# Mutating a Minibinder Against a DUF7344 Domain-Containing Protein

The binder covers a largely helical surface of a DUF7344 domain-containing protein from Natronolimnobius baerhuensis. Nonpolar side chains and histidines lie along this surface, with acidic residues at its border and a loop beside it. The binder, a 93-residue minibinder, meets it mainly through its second and fourth helices.

Target sequence: MTEVDTVDMVFEALADHRRRELCAYLASKSDTVEITAILSHFEQRQSTTPDGGHPRARFKIELHHVHLPLLDDADIVEYTPQSKQISPDRHFDVAEALLETTTEQELIAR

Starting binder sequence: SKKNIKKEIFRYYRKGDWKKMRKKLYDMIESVLDNLDELSKEIVEALKEAIEAVKEMIKEAKKKKEPKRNIRRLERLLEYLEEFLKYVEEKAA

Folding the sequences together gives this model.
Amino acid sequence: MTEVDTVDMVFEALADHRRRELCAYLASKSDTVEITAILSHFEQRQSTTPDGGHPRARFKIELHHVHLPLLDDADIVEYTPQSKQISPDRHFDVAEALLETTTEQELIAR
Amino acid sequence: SKKNIKKEIFRYYRKGDWKKMRKKLYDMIESVLDNLDELSKEIVEALKEAIEAVKEMIKEAKKKKEPKRNIRRLERLLEYLEEFLKYVEEKAA
Repeated sequence: MTEVDTVDMVFEALADHRRRELCAYLASKSDTVEITAILSHFEQRQSTTPDGGHPRARFKIELHHVHLPLLDDADIVEYTPQSKQISPDRHFDVAEALLETTTEQELIAR
Repeated sequence: SKKNIKKEIFRYYRKGDWKKMRKKLYDMIESVLDNLDELSKEIVEALKEAIEAVKEMIKEAKKKKEPKRNIRRLERLLEYLEEFLKYVEEKAA
């Protein structure tokens, strides 16, 4: 895989603000996190959103079946359903660098 | 379309375009989540067909002696889909 292919793969995995926030959260921890810690983090931030009644249930399902699998596919994180733990993988540094060196506006405007 | 999900994802897999194959599956999951209040037999059957396709991909990948990392990724995908089907079937009950 070339450097261009790696950057494209990481950009596509980061094309969702929730996945970008998840990566930023992982960077702040510098180690393996439990999925329950991720759920608590997003619950605090979503508590101000007037949602119709299932925001935690919906996000929990999406986290397990969409977000973590997409980040794992890109080698940004390692995640298995059995462990319920998430840790940075070999492309995490690329993801972190992309988040740090570009603003949300510059990333979107591309 | 729902009736084409198995054929479509298997075609992407065989062409080596696993990114499009996985994206199609994740888009299907999000679409199902958007329509939980109006689940249909067609949606549940499409999900079951996607699961069967991934099972066939795993068998083919093992036969071709794909790298262990690739086989494990397909096995994880199968786990994710089966857990999701269980969730969907509980919601439909």

All structures and binding effects described here are computed, and none is measured. Each design adds one mutation to the incumbent, the best design up to that point, and is compared with it.

## E79→Y

The mutation modeled here is E79→Y, and it appears to impair binding to the target. In the binder's helix 4, glutamate and tyrosine both rest against target P81, so the larger ring finds no new partner. Elsewhere, binder R76 loses its salt bridge to target E78, and binder K19 no longer lies against target E12. These indirect losses may account for the decline. The starting design remains the incumbent.

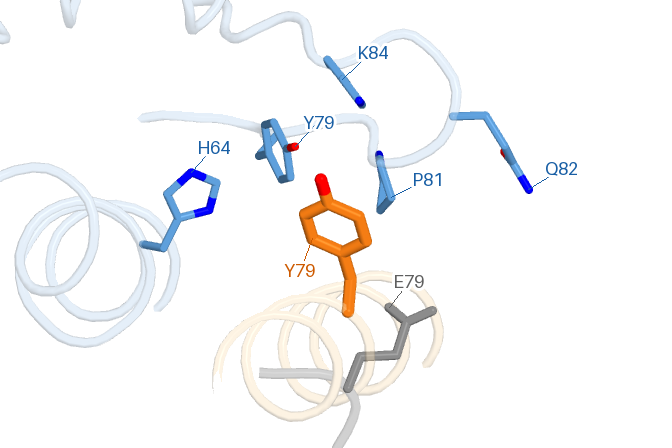
E79→Y near target H64, Y79, P81 and Q82, with the old side chain in gray, the new one in orange and target residues in blue. Each close-up shows one of several predicted models, with close polar atoms joined by dashes; the description keeps to bonds found in a majority of the models.

## R69→Y

Where R69→Y is made, predicted affinity is roughly preserved. The arginine, in helix 4, forms salt bridges with target D75 and D89 but also sits near the like charge of target R90. Tyrosine lies against D75 and hydrogen-bonds to it. Giving up the salt bridges is plausibly offset by these contacts and by relief from the repulsion. The mutation is not carried forward.

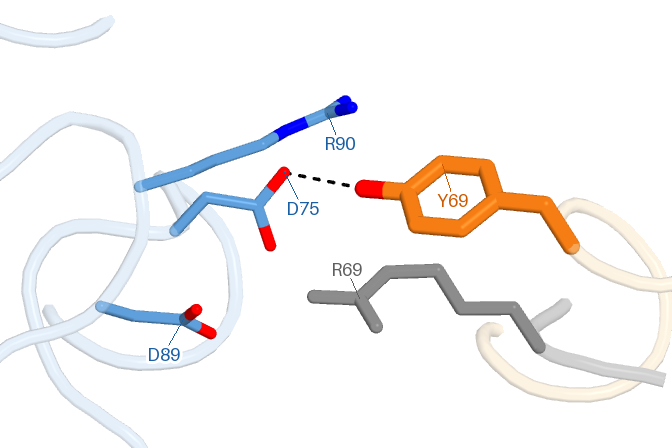
R69→Y with target D75, D89 and R90.

## L33→E

The binder is next modified through L33→E, and its predicted affinity falls sharply. The leucine projects from helix 2 against target R58 and I61, whereas the glutamate variant cannot be placed on the target with confidence. Although R58 might seem an inviting partner for an acid, the charge would also lie beside nonpolar I61 and acidic E62 of the target, a setting that is probably unfavorable. Leucine stays.

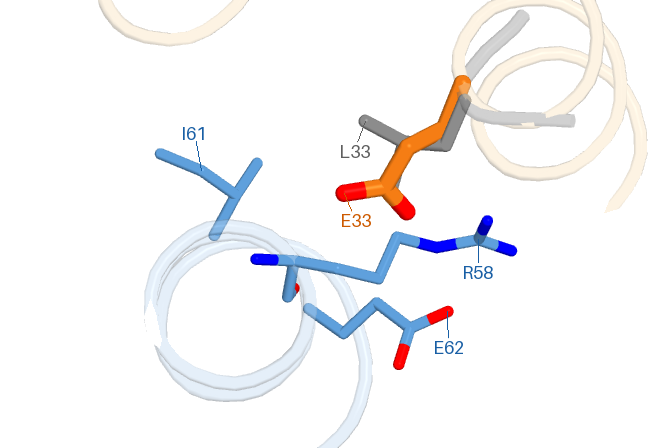
L33→E, with the variant laid onto the earlier design's pose, beside target R58, I61 and E62.

## I29→A

In the model, I29→A appears to compromise binding severely. This helix 2 isoleucine only grazes target H65 and V66, yet with alanine no reliable bound arrangement emerges. So little direct contact does not explain so large an effect. The isoleucine may instead support the binder's own packing and hold the contacting helices in place. It is retained.

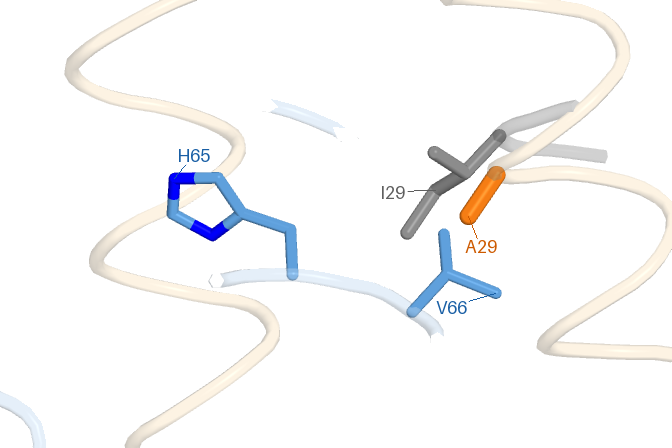
I29→A with target H65 and V66.

## L33→A

Relative to the incumbent, the L33→A variant reduces predicted binding. Alanine gives up leucine's contacts with target R58 and I61 and only brushes target E62 and V66. Farther off, binder K23 replaces K19 as the partner of target E12, binder Y26 settles against target D73, and binder R69 loses its salt bridge to target D75. A methyl group seems better tolerated than a charge, but too small to fill the site. The incumbent stands.

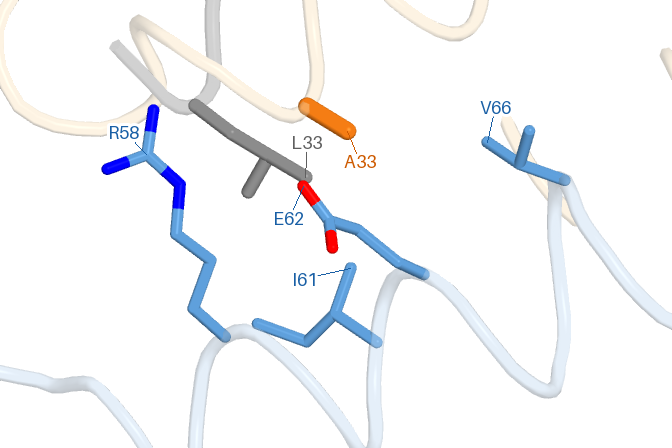
L33→A with target R58, I61, E62 and V66.

## E83→D

When E83→D is modeled, it appears to enhance binding to the target. The helix 4 glutamate makes only glancing contact with target H65 and P81, while aspartate fits against both. Binder Y26 also gains close contact with target D73. Since the charge is unchanged, the benefit probably comes from geometry, with the shorter, less flexible side chain sitting more snugly. This design becomes the incumbent.

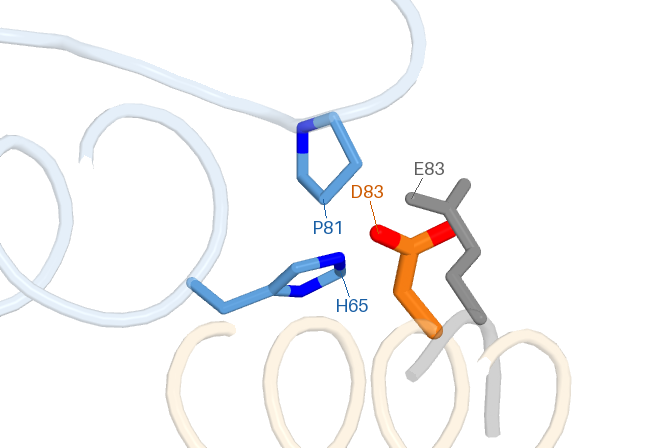
E83→D with target H65 and P81.

## I29→L

With I29→L, predicted affinity drops steeply. Leucine skims target H65 and V66 just as isoleucine does, but other contacts disappear: binder Y26 with target D73, binder E30 with target V66, and binder R76 with target T80. The two isomers differ in where they branch. Taken with the alanine result, this suggests that the position needs isoleucine's shape as well as its bulk, and isoleucine is kept.

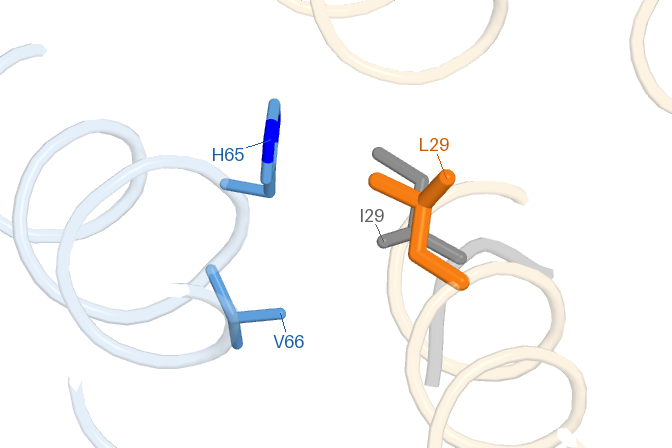
I29→L with target H65 and V66.

## R73→Q

The change R73→Q lowers the binder's computed affinity. From helix 4, the arginine forms salt bridges with target D72 and D75, lies against D72 and hydrogen-bonds to its backbone. Glutamine keeps none of this and comes only marginally near target D73. This acidic patch seems to call for a reach and a positive charge that the neutral amide lacks. Arginine remains.

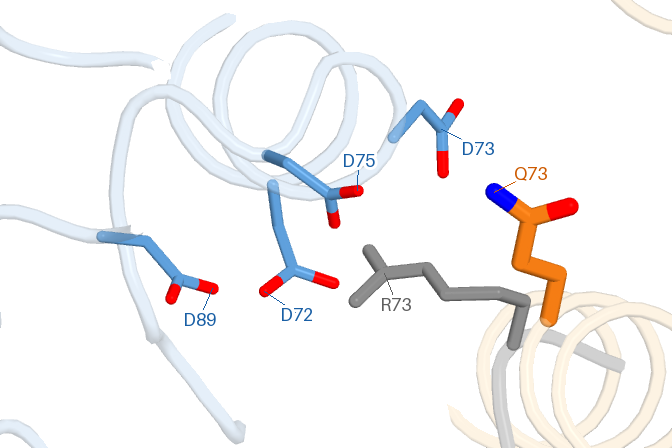
R73→Q with target D72, D73, D75 and D89.

## L33→M

According to the calculations, L33→M weakens binding greatly. In the incumbent, the leucine rests on target I61; methionine keeps that contact and adds target E62. The contacts therefore do not explain the loss. Considering glutamate, alanine and methionine together, the site may require leucine's compact, branched shape, which a flexible nonpolar chain cannot reproduce. The mutation is discarded.

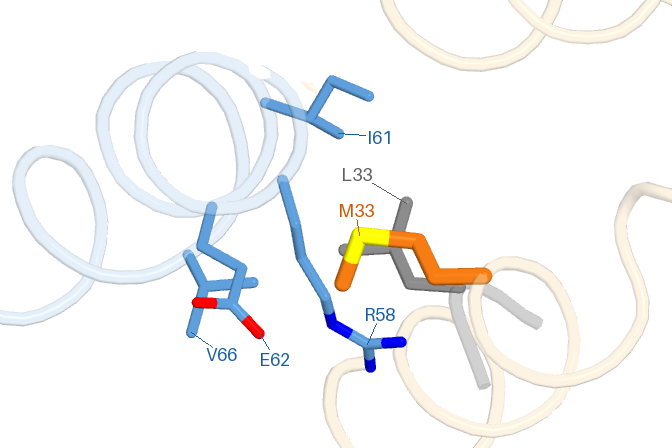
L33→M with target R58, I61, E62 and V66.

## Y87→F

What the Y87→F variant does to predicted binding is improve it. Tyrosine, in helix 4, contacts target I61, and phenylalanine lies against both I61 and target H65. Meanwhile binder D83 trades its contact with H65 for a hydrogen bond to target H64. Removing the hydroxyl probably lets the ring settle further onto this partly nonpolar surface. The new incumbent carries Y87→F along with E83→D.

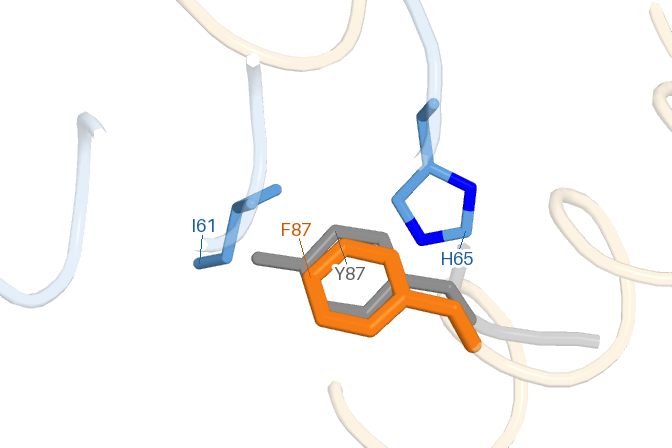
Y87→F with target I61 and H65.

## Y26→F

Modeling Y26→F appears to leave binding essentially unaffected. The helix 2 tyrosine covers target P69, L70 and D73 and hydrogen-bonds to D73. Phenylalanine loses D73, keeps P69 and L70, and reaches target V66. Binder R22 gains contacts with target E12 and L70, while the binder's R73 loses its salt bridge to target D75 and its D83 loses the hydrogen bond to target H64. The exchanges seem to balance, making the hydroxyl dispensable, and the incumbent is unchanged.

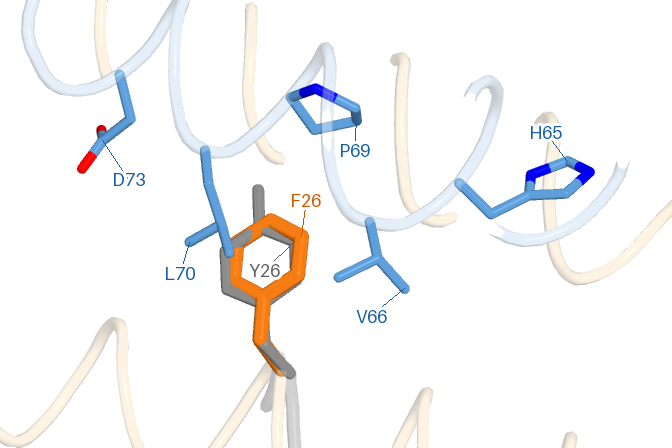
Y26→F with target H65, V66, P69, L70 and D73.

## Y26→L

Where Y26→L is introduced, modeled affinity is about the same. Of tyrosine's partners, leucine retains only target L70. Binder R22 again engages target E12 and L70, and binder E30 exchanges contact with target V66 for a salt bridge to target R58, although binder R73 lets go of target D75. Nonpolar contact with L70, common to all three residues tried here, may suffice when neighbors can adjust. Tyrosine stays.

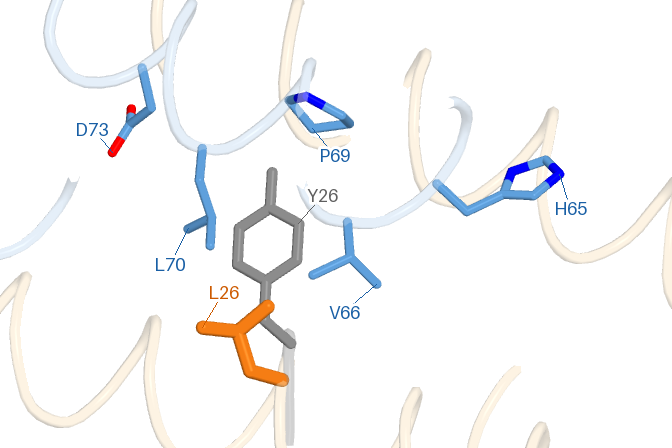
Y26→L with target H65, V66, P69, L70 and D73.

## R69→K

The binder is altered through R69→K, and its predicted affinity declines. Lysine preserves the salt bridge to target D75 and remains near the positive charge of target R90, but lacks the close contact that arginine makes with R90 in this incumbent. Binder F87 also loses target H65. Because tyrosine is tolerated in the earlier background, a broad, flat group may matter more here than charge alone. Arginine is retained.

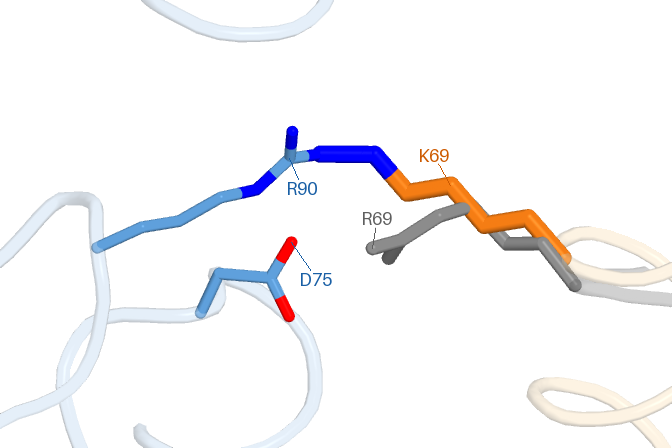
R69→K with target D75 and R90.

## E79→L

In the prediction, E79→L appears to be neutral. The glutamate now makes only faint contact with target T80, P81 and Q82, whereas leucine sits against T80 and P81. That gain may be canceled by the loss of binder R69's salt bridge to target D75 and binder D83's hydrogen bond to target H64. As with tyrosine, a more hydrophobic side chain beside this loop brings no net benefit, and the mutation is not adopted.

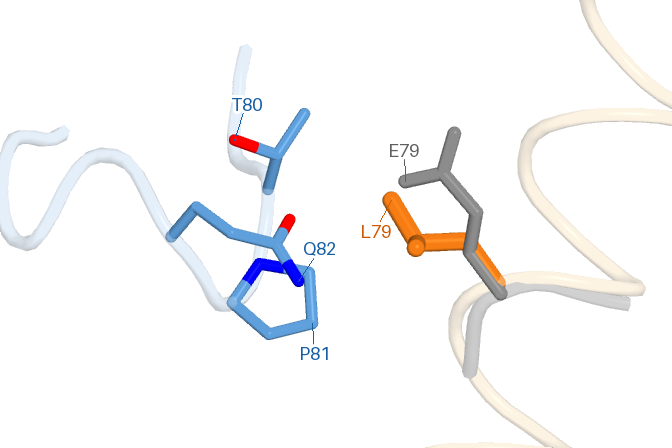
E79→L with target T80, P81 and Q82.

## Y80→H

Compared with the incumbent, the Y80→H variant improves modeled binding. Histidine, in helix 4, keeps tyrosine's contacts with target P69, Y79 and P81 and its hydrogen bond to target D72. It gives up close packing with D72 and a hydrogen bond to the backbone of target Y79. Elsewhere, binder Y26 shifts from target D73 to V66, binder N70 meets target M1, and binder E79 rests on target P81. The smaller ring may let the surrounding surfaces fit better, though the contacts do not establish this. Y80→H joins E83→D and Y87→F in the new incumbent.

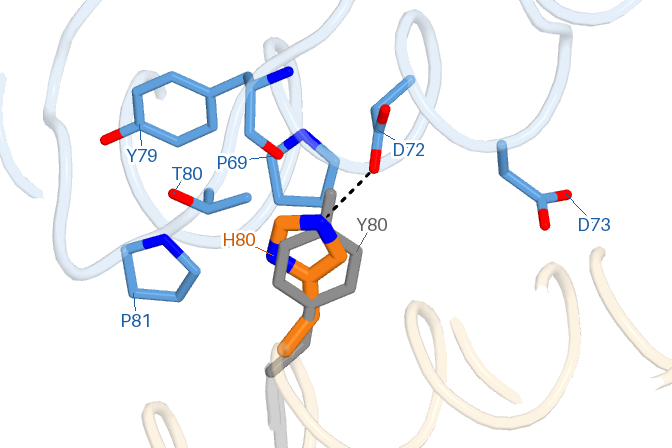
Y80→H with target P69, D72, D73, Y79, T80 and P81.

## F84→V

In this case F84→V is modeled, and it appears to impair binding. Both residues contact target H65 from helix 4, but with valine the binder shifts on the target. Binder K19 moves from target E12 to M9, losing its salt bridge, binder K23 meets target L70, and binder I29 replaces Y26 against target V66. The broad ring probably helps set the binder's position in a way that valine cannot. Phenylalanine is kept.

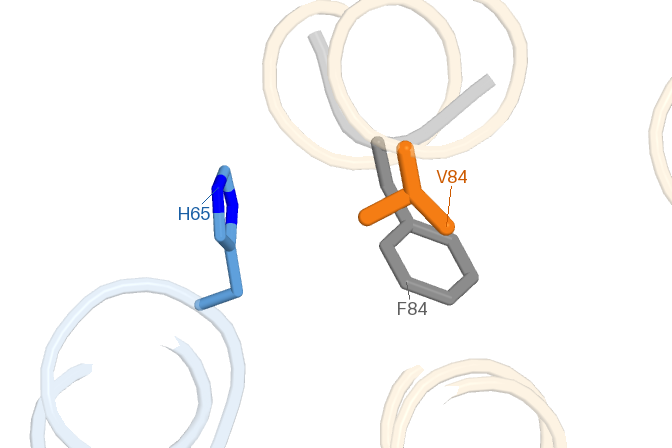
F84→V beside target H65, with the old binder laid onto the new pose.

## K6→G

Where K6→G is made, predicted affinity changes little. Neither residue at this helix 1 position keeps any consistent contact with the target. Binder K19 loses its salt bridge to target E12 and binder N70 parts from target M1, without evident cost. Glycine generally destabilizes helices, but seems tolerated this close to the chain's start. The incumbent stands.

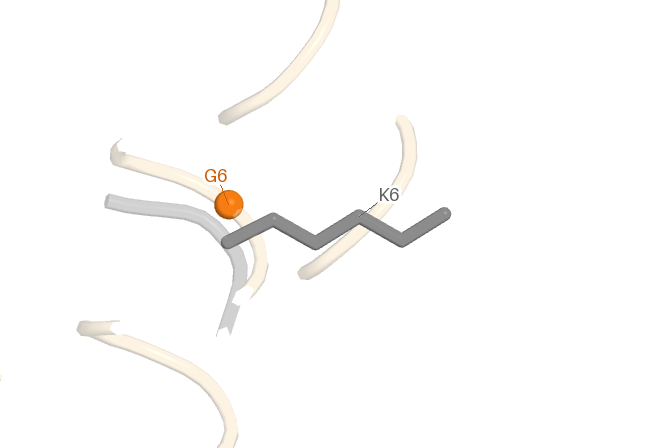
K6→G, with no target residue close enough to be drawn.

## E66→W

With the binder modified through E66→W, its computed affinity holds steady. The glutamate lies in a loop and only brushes target M1, and tryptophan finds no lasting partner. Binder R76 gains a salt bridge to target D75 and a hydrogen bond to the backbone of target D72, while binder N70 loses target M1. A large ring apparently offers little without a surface to rest on, and the mutation is not carried forward.

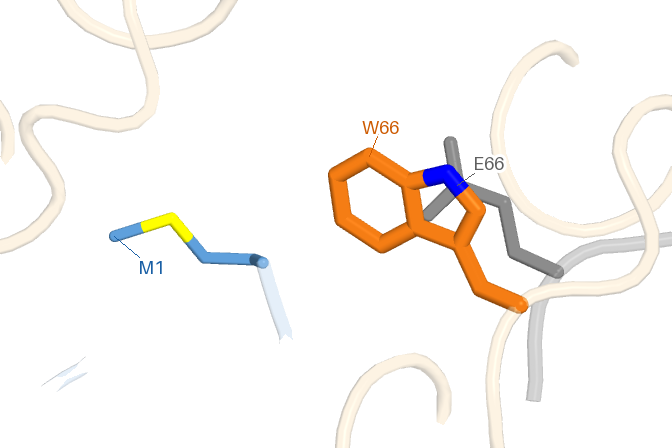
E66→W with target M1.

## The best design and what the target asks of a binder

The best design combines Y80→H, E83→D and Y87→F, all in helix 4. It is predicted to bind far better than the starting design, and its interface is modeled with confidence.

Final binder sequence: SKKNIKKEIFRYYRKGDWKKMRKKLYDMIESVLDNLDELSKEIVEALKEAIEAVKEMIKEAKKKKEPKRNIRRLERLLEHLEDFLKFVEEKAA

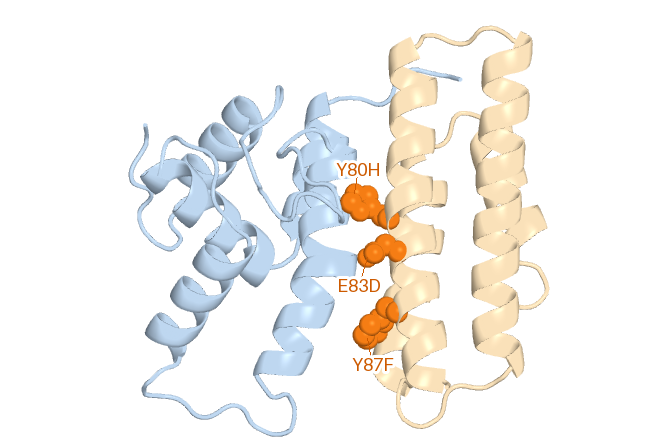
The whole final complex, with the target in pale blue, the binder in pale orange and the side chains that differ from the start as orange spheres.

The predictions favor a closely fitted helix 4. They prefer a small polar ring at binder position 80, against target P69, Y79 and P81 and hydrogen-bonded to target D72, and a short acid at 83, beside target H64 and P81. Phenylalanine is favored at both 84 and 87, where the rings cover target H65 and I61.

On helix 2, they favor leucine at 33, against target I61, and isoleucine at 29, despite its slight direct contact. Binder position 26 is more permissive, accepting tyrosine, phenylalanine or leucine over target L70.

At the acidic border, arginine is favored at binder position 73, near target D72 and D75, while 69 accepts arginine or tyrosine. Binder K19, R22, D34 and R76 form salt bridges with target E12, D73, R58 and D72, respectively, although these positions are not tested by mutation.

The models argue against charge or a small side chain at 33, shrinking 29 or 84, glutamine at 73 and tyrosine at 79. Added hydrophobicity at 66 or 79 brings no predicted gain. Seemingly conservative mutations also need caution, since I29→L, L33→M and R69→K all lower predicted binding while preserving the general chemistry of the side chain.